# Editing a nanobody against ribosome-binding factor A

The surface that this nanobody covers on ribosome-binding factor A from Fulvimarina manganoxydans has three parts: a cluster of acidic residues, a helical face with aliphatic side chains and an arginine, and a largely hydrophobic strand. The nanobody meets them mainly through its CDR1 and CDR2 loops.

Target sequence: MRDDMDRIETLIRSRIEEDFTNVPIVRVDVKPDTDEDGEDILWVRVIFDGQPADLDRRAVLKSIGRLRDVLEDIDVYDFPVISFASLADVHAASSA

Starting nanobody: EVQLVESGGGLVQAGGSLRLSCVASGIRLKRHRLAWYRQPPGNERDWVATIVQEVTLYADSVKGRFTVSRDNAKNTLYLQMNSLEPEDTATYYCWDHDSDIWGQGTLVTVSS

A script chooses the edits, and each mutant is built from the running best and compared with it. All structures and binding effects here are inferred by computation, not observed in experiments.

## The acidic cluster and the helical face

The first mutant carries K30L in CDR1, replacing a lysine that forms salt bridges with the target's D35 and D37. Predicted affinity falls. No reliable pose emerges, but leucine cannot pair with a carboxylate, so lost charge attraction is the likely cause.

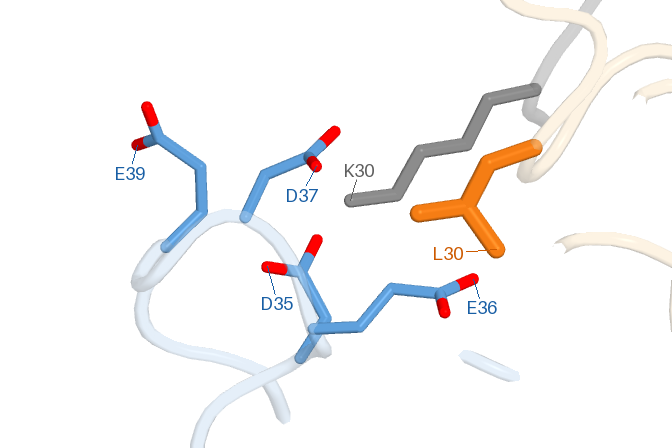
K30L is shown with target D35, E36, D37 and E39, with the old side chain gray, the new one orange and the target's residues blue. These views use one predicted model apiece and draw its polar contacts as dashes; the text follows the consensus of the predictions, so the two can differ.

In CDR2, the binder's L57 rests against R57 and V60 on the target's helical face. L57G removes its side chain and is predicted to destabilize the complex greatly. The mutant's placement is uncertain; glycine probably both gives up nonpolar contact and loosens the backbone.

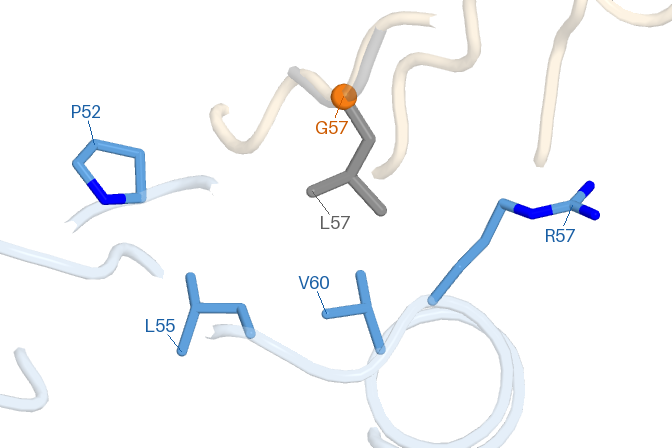
L57G is laid onto the earlier design's pose beside target P52, L55, R57 and V60.

L57P puts a ring in place of the same leucine, next to target R57 and V60. Predicted affinity falls steeply, and the model settles on no clear arrangement. Proline is nonpolar, but it lacks leucine's reach and may distort the backbone here.

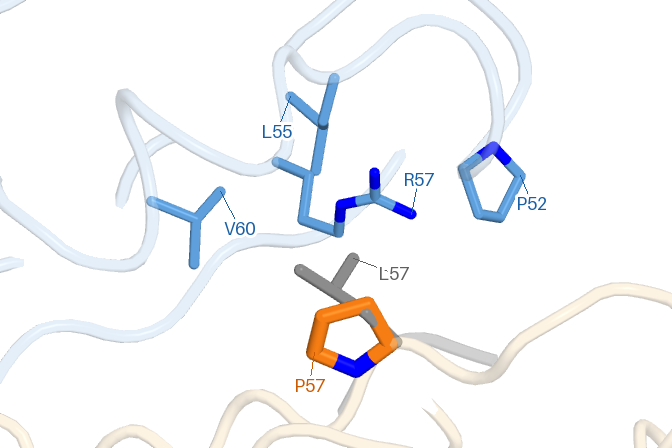
L57P appears with target P52, L55, R57 and V60.

The binder's R31 forms salt bridges with target D35 and E39 and lies against F79. R31K, which keeps the positive charge, is predicted to diminish binding. Without a dependable pose the reason is tentative, but arginine's flat guanidinium group may serve the acids and the aromatic ring together better than lysine's amine can.

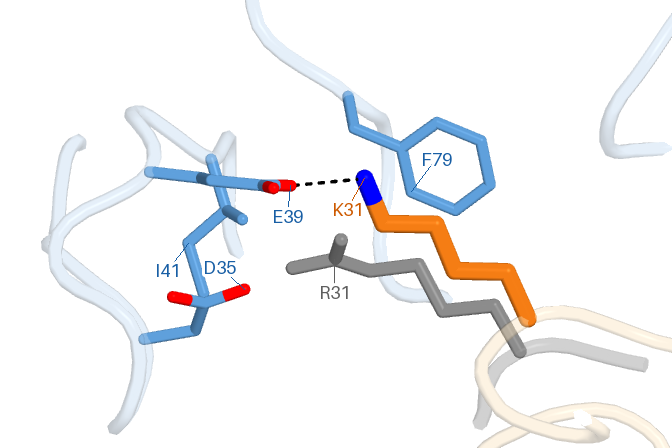
R31K is shown among target D35, E39, I41 and F79.

## Around the target's L61 and R57

R33P changes a CDR1 arginine that touches target L61 and hydrogen-bonds to its backbone. Predicted affinity rises, and this mutant becomes the running best. The proline gives up the hydrogen bond but sits against target L61 and I64, while the binder's V52, W95 and H97 all gain contact with L61. A compact residue plausibly lets its neighbours close around that leucine.

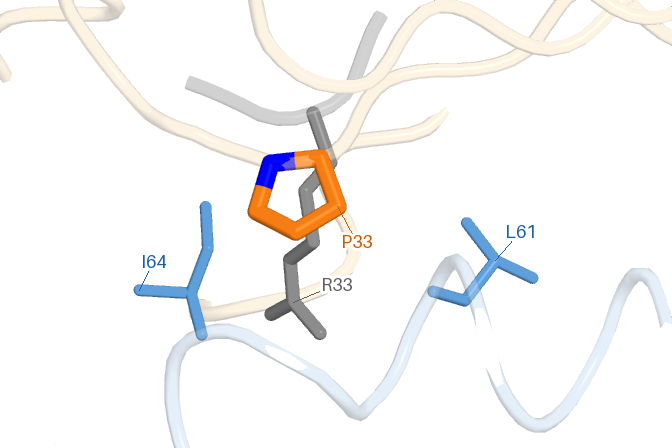
R33P is drawn with target L61 and I64.

P33I exchanges that proline, in contact with target L61 and I64, for a branched hydrophobic residue. The edit is predicted to be strongly deleterious. There is no trustworthy structure to inspect, though isoleucine may crowd the helix or let the loop lose a shape that proline holds.

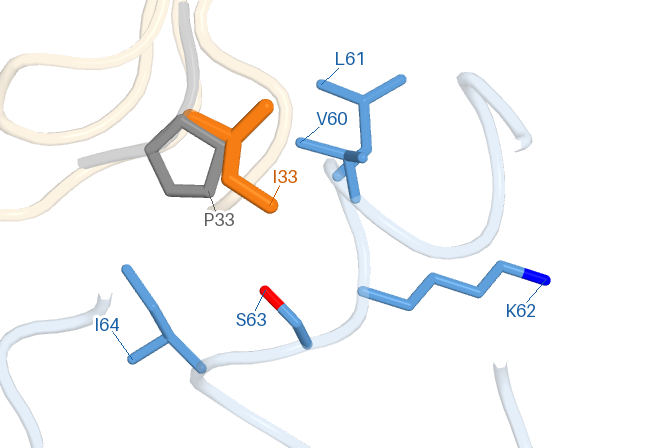
P33I is laid onto the earlier design's pose near target V60, L61, K62, S63 and I64.

P33L substitutes leucine for the same proline beside target L61 and I64. Predicted affinity falls. The leucine only grazes target L61 and G65, and the nanobody shifts. Its V55, T56 and L57 find new contacts with target L61, R57 and R58 respectively, while its W47, V52 and Q53 lose theirs with target R57, V60 and I64. The larger side chain seems to fit poorly, so proline stays.

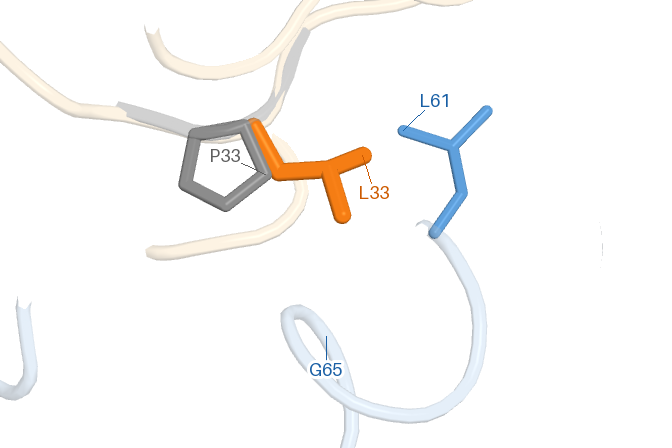
P33L is shown with target L61 and G65, with the old binder laid onto the new pose.

L57D places a negative charge where the binder's leucine meets target R57 and V60. It is predicted to diminish binding sharply, and no pose is well supported. A salt bridge to the arginine is conceivable, but aspartate, like glycine and proline, probably cannot replace leucine's nonpolar surface.

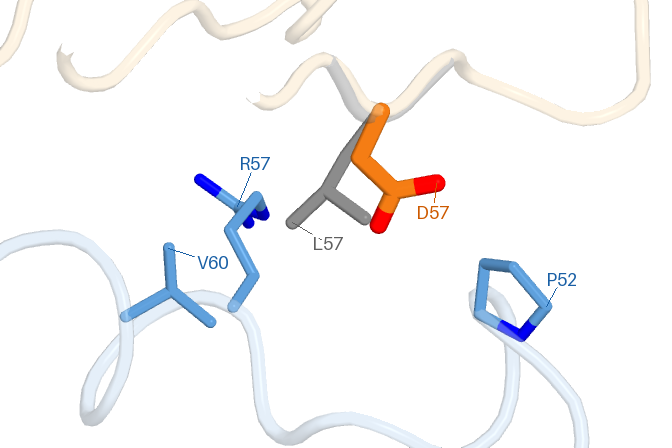
L57D is laid onto the earlier design's pose beside target P52, R57 and V60.

T50Q lengthens a CDR2 residue that touches target L61. The edit is predicted to boost binding greatly and joins R33P in the running best. Glutamine keeps the L61 contact, lies along target R57 and hydrogen-bonds to that residue's backbone, although the binder's H97 loses touch with L61. The added reach likely lets one side chain supply both packing and a polar anchor.

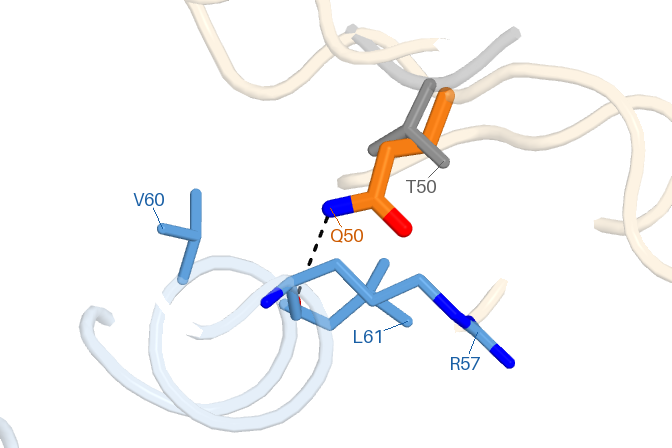
T50Q appears with target R57, V60 and L61.

## Where the helical face meets the strand

The binder's E54 only brushes S83 on the target's strand. Trimming it with E54A is predicted to be neutral, and the edit is not kept. Alanine makes similarly faint contact with target I82, which suggests that the side chain here contributes little.

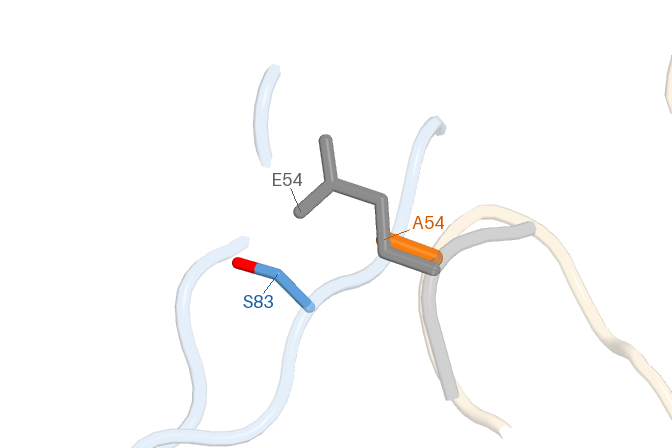
E54A is drawn beside target S83.

V52Y introduces an aromatic ring where the binder's valine nestles among target V60, L61 and I64. Predicted affinity falls a long way. The mutant cannot be placed with any certainty, and tyrosine is probably too large for the space.

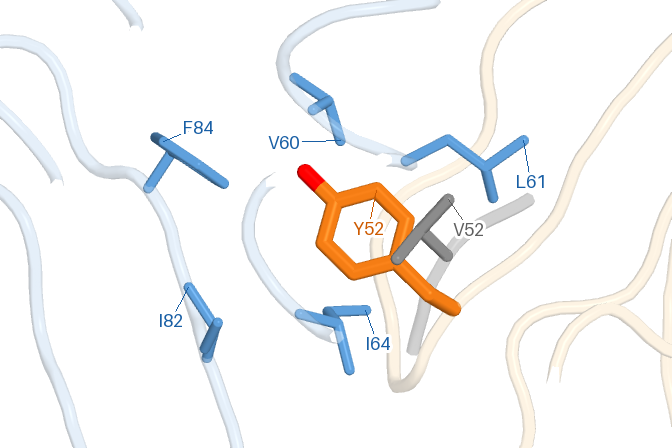
V52Y is shown with target V60, L61, I64, I82 and F84.

V55I adds a carbon to the binder's valine that leans on target F84. Predicted affinity is essentially unchanged, so the running best stands. Isoleucine touches the same ring, and the binder's Q50 gains a hydrogen bond to target R57 without evident benefit. The extra carbon apparently finds no new partner.

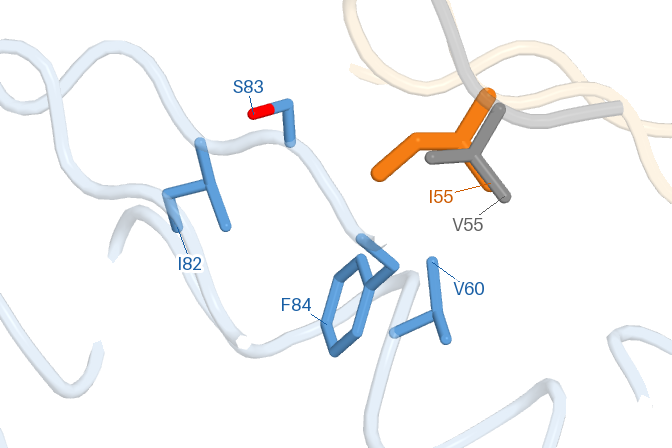
V55I appears with target V60, I82, S83 and F84.

In the running best, the binder's R31 pairs with target D35 and rests on the strand residue F79. R31P is predicted to destabilize the complex severely, and the binding geometry is left unresolved. Proline offers neither the charge nor the length that lysine retains, and it may also bend CDR1 unfavorably.

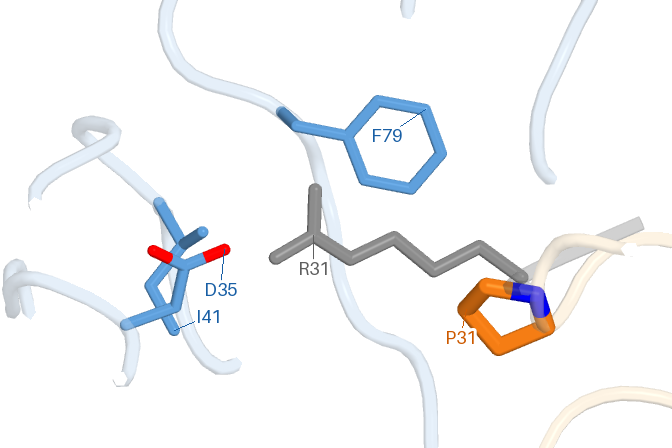
R31P is laid onto the earlier design's pose near target D35, I41 and F79.

V52L modestly enlarges the binder's valine facing target V60, L61 and I64. The edit is predicted to be highly deleterious. Leucine touches the same residues, and the binder's R31, P33 and Q50 even gain contacts, while its Q53 loses target I64. These contacts do not explain so large a drop; strain from fitting a longer side chain is one possibility.

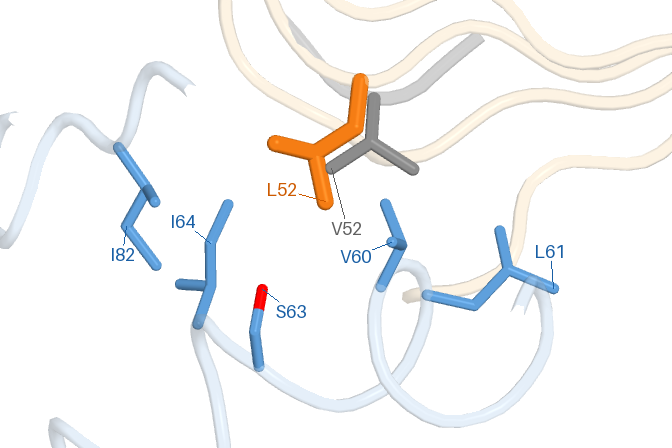
V52L is drawn among target V60, L61, S63, I64 and I82.

V55P replaces the binder's valine on target F84 with proline. It is predicted to stabilize the complex and is carried forward with R33P and T50Q. The ring keeps F84 and also reaches target P52 and L55. Elsewhere, the binder's R31 gains target V81 and its P33 gains L61. Its Q53 now lies against target I82, but loses a hydrogen bond to that backbone and its contact with I64. Proline may hold the CDR2 turn in a shape that suits this surface.

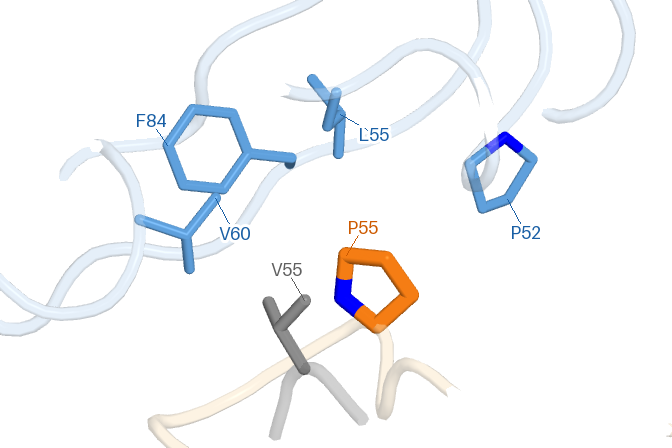
V55P is shown with target P52, L55, V60 and F84.

V52M puts a flexible, unbranched chain in place of the binder's valine among target V60, L61 and I64. Predicted affinity falls. Methionine keeps V60 and I64 but trades L61 for target I82, and the binder's P33 picks up I64. Like tyrosine and leucine, it is probably too big, though its flexibility may soften the cost.

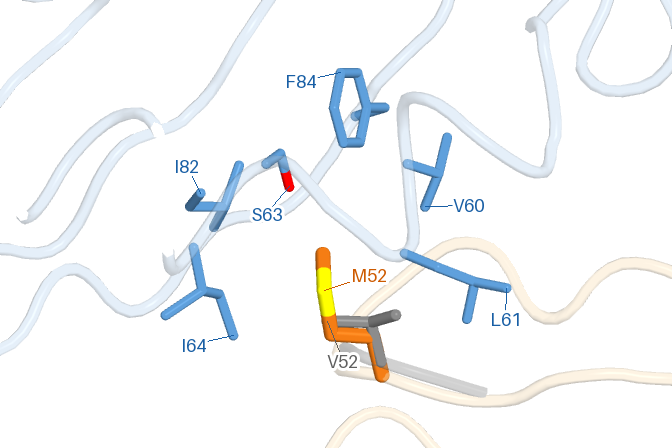
V52M appears with target V60, L61, S63, I64, I82 and F84.

Q50T restores the original threonine where the binder's glutamine touches target R57 and L61 and hydrogen-bonds to the R57 backbone. The reversal is predicted to diminish binding. Threonine reaches only L61, and the binder's V52, Q53 and P55 lose contact with target L61, S83 and L55 respectively. This supports the idea that glutamine helps seat the whole CDR2 loop.

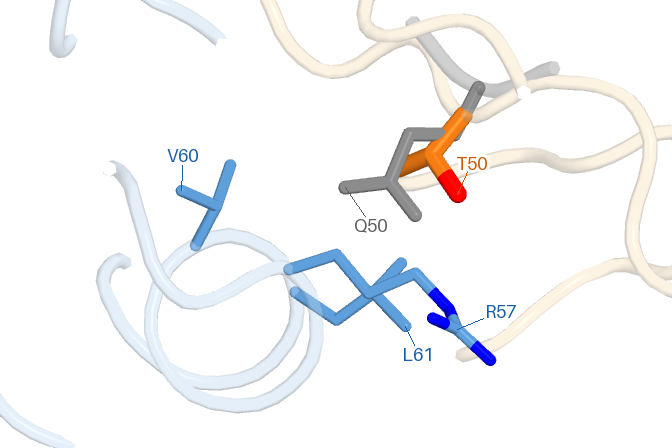
Q50T is drawn with target R57, V60 and L61.

## The interface as a whole

The best design overall combines R33P, T50Q and V55P. Its interface is modelled with confidence, and its predicted affinity is far above that of the starting nanobody.

Final sequence: EVQLVESGGGLVQAGGSLRLSCVASGIRLKRHPLAWYRQPPGNERDWVAQIVQEPTLYADSVKGRFTVSRDNAKNTLYLQMNSLEPEDTATYYCWDHDSDIWGQGTLVTVSS

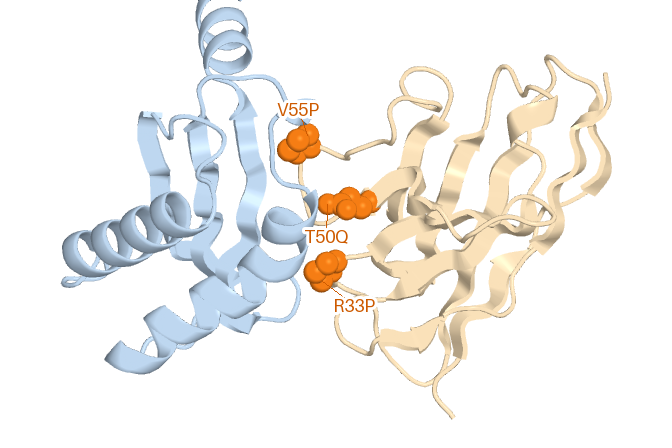
The whole final complex is shown with the target pale blue, the binder pale orange and the side chains changed by R33P, T50Q and V55P as orange spheres.

On the helical face, the predictions favor a close, mostly nonpolar fit around target L61, which the binder's P33, Q50, V52, W95 and H97 surround. Among the residues tried, they prefer compact proline at binder position 33 and valine at 52. Position 50 does better with glutamine, long enough to hydrogen-bond to the backbone of target R57. Position 57 does best with leucine, which covers target P52, R57 and V60 and shares the arginine with the binder's W47.

At the acidic cluster, the predictions favor positive charge: binder K30 for target D35, E36 and D37, and binder R31 for target D35 and the nearby F79 and V81. Along the strand, the binder's Q53 lies on target V81, I82 and S83, and proline is preferred at binder position 55, against target P52, L55 and F84. The binder's E54 bonds to F84 backbone to backbone, and its side chain appears dispensable.

The predictions argue against adding bulk at binder positions 33 and 52, shortening or charging the leucine at 57, removing the charge at 30, and replacing the arginine at 31, even with lysine. Proline has to be judged site by site: it is favored at 33 and 55 and strongly disfavored at 31 and 57.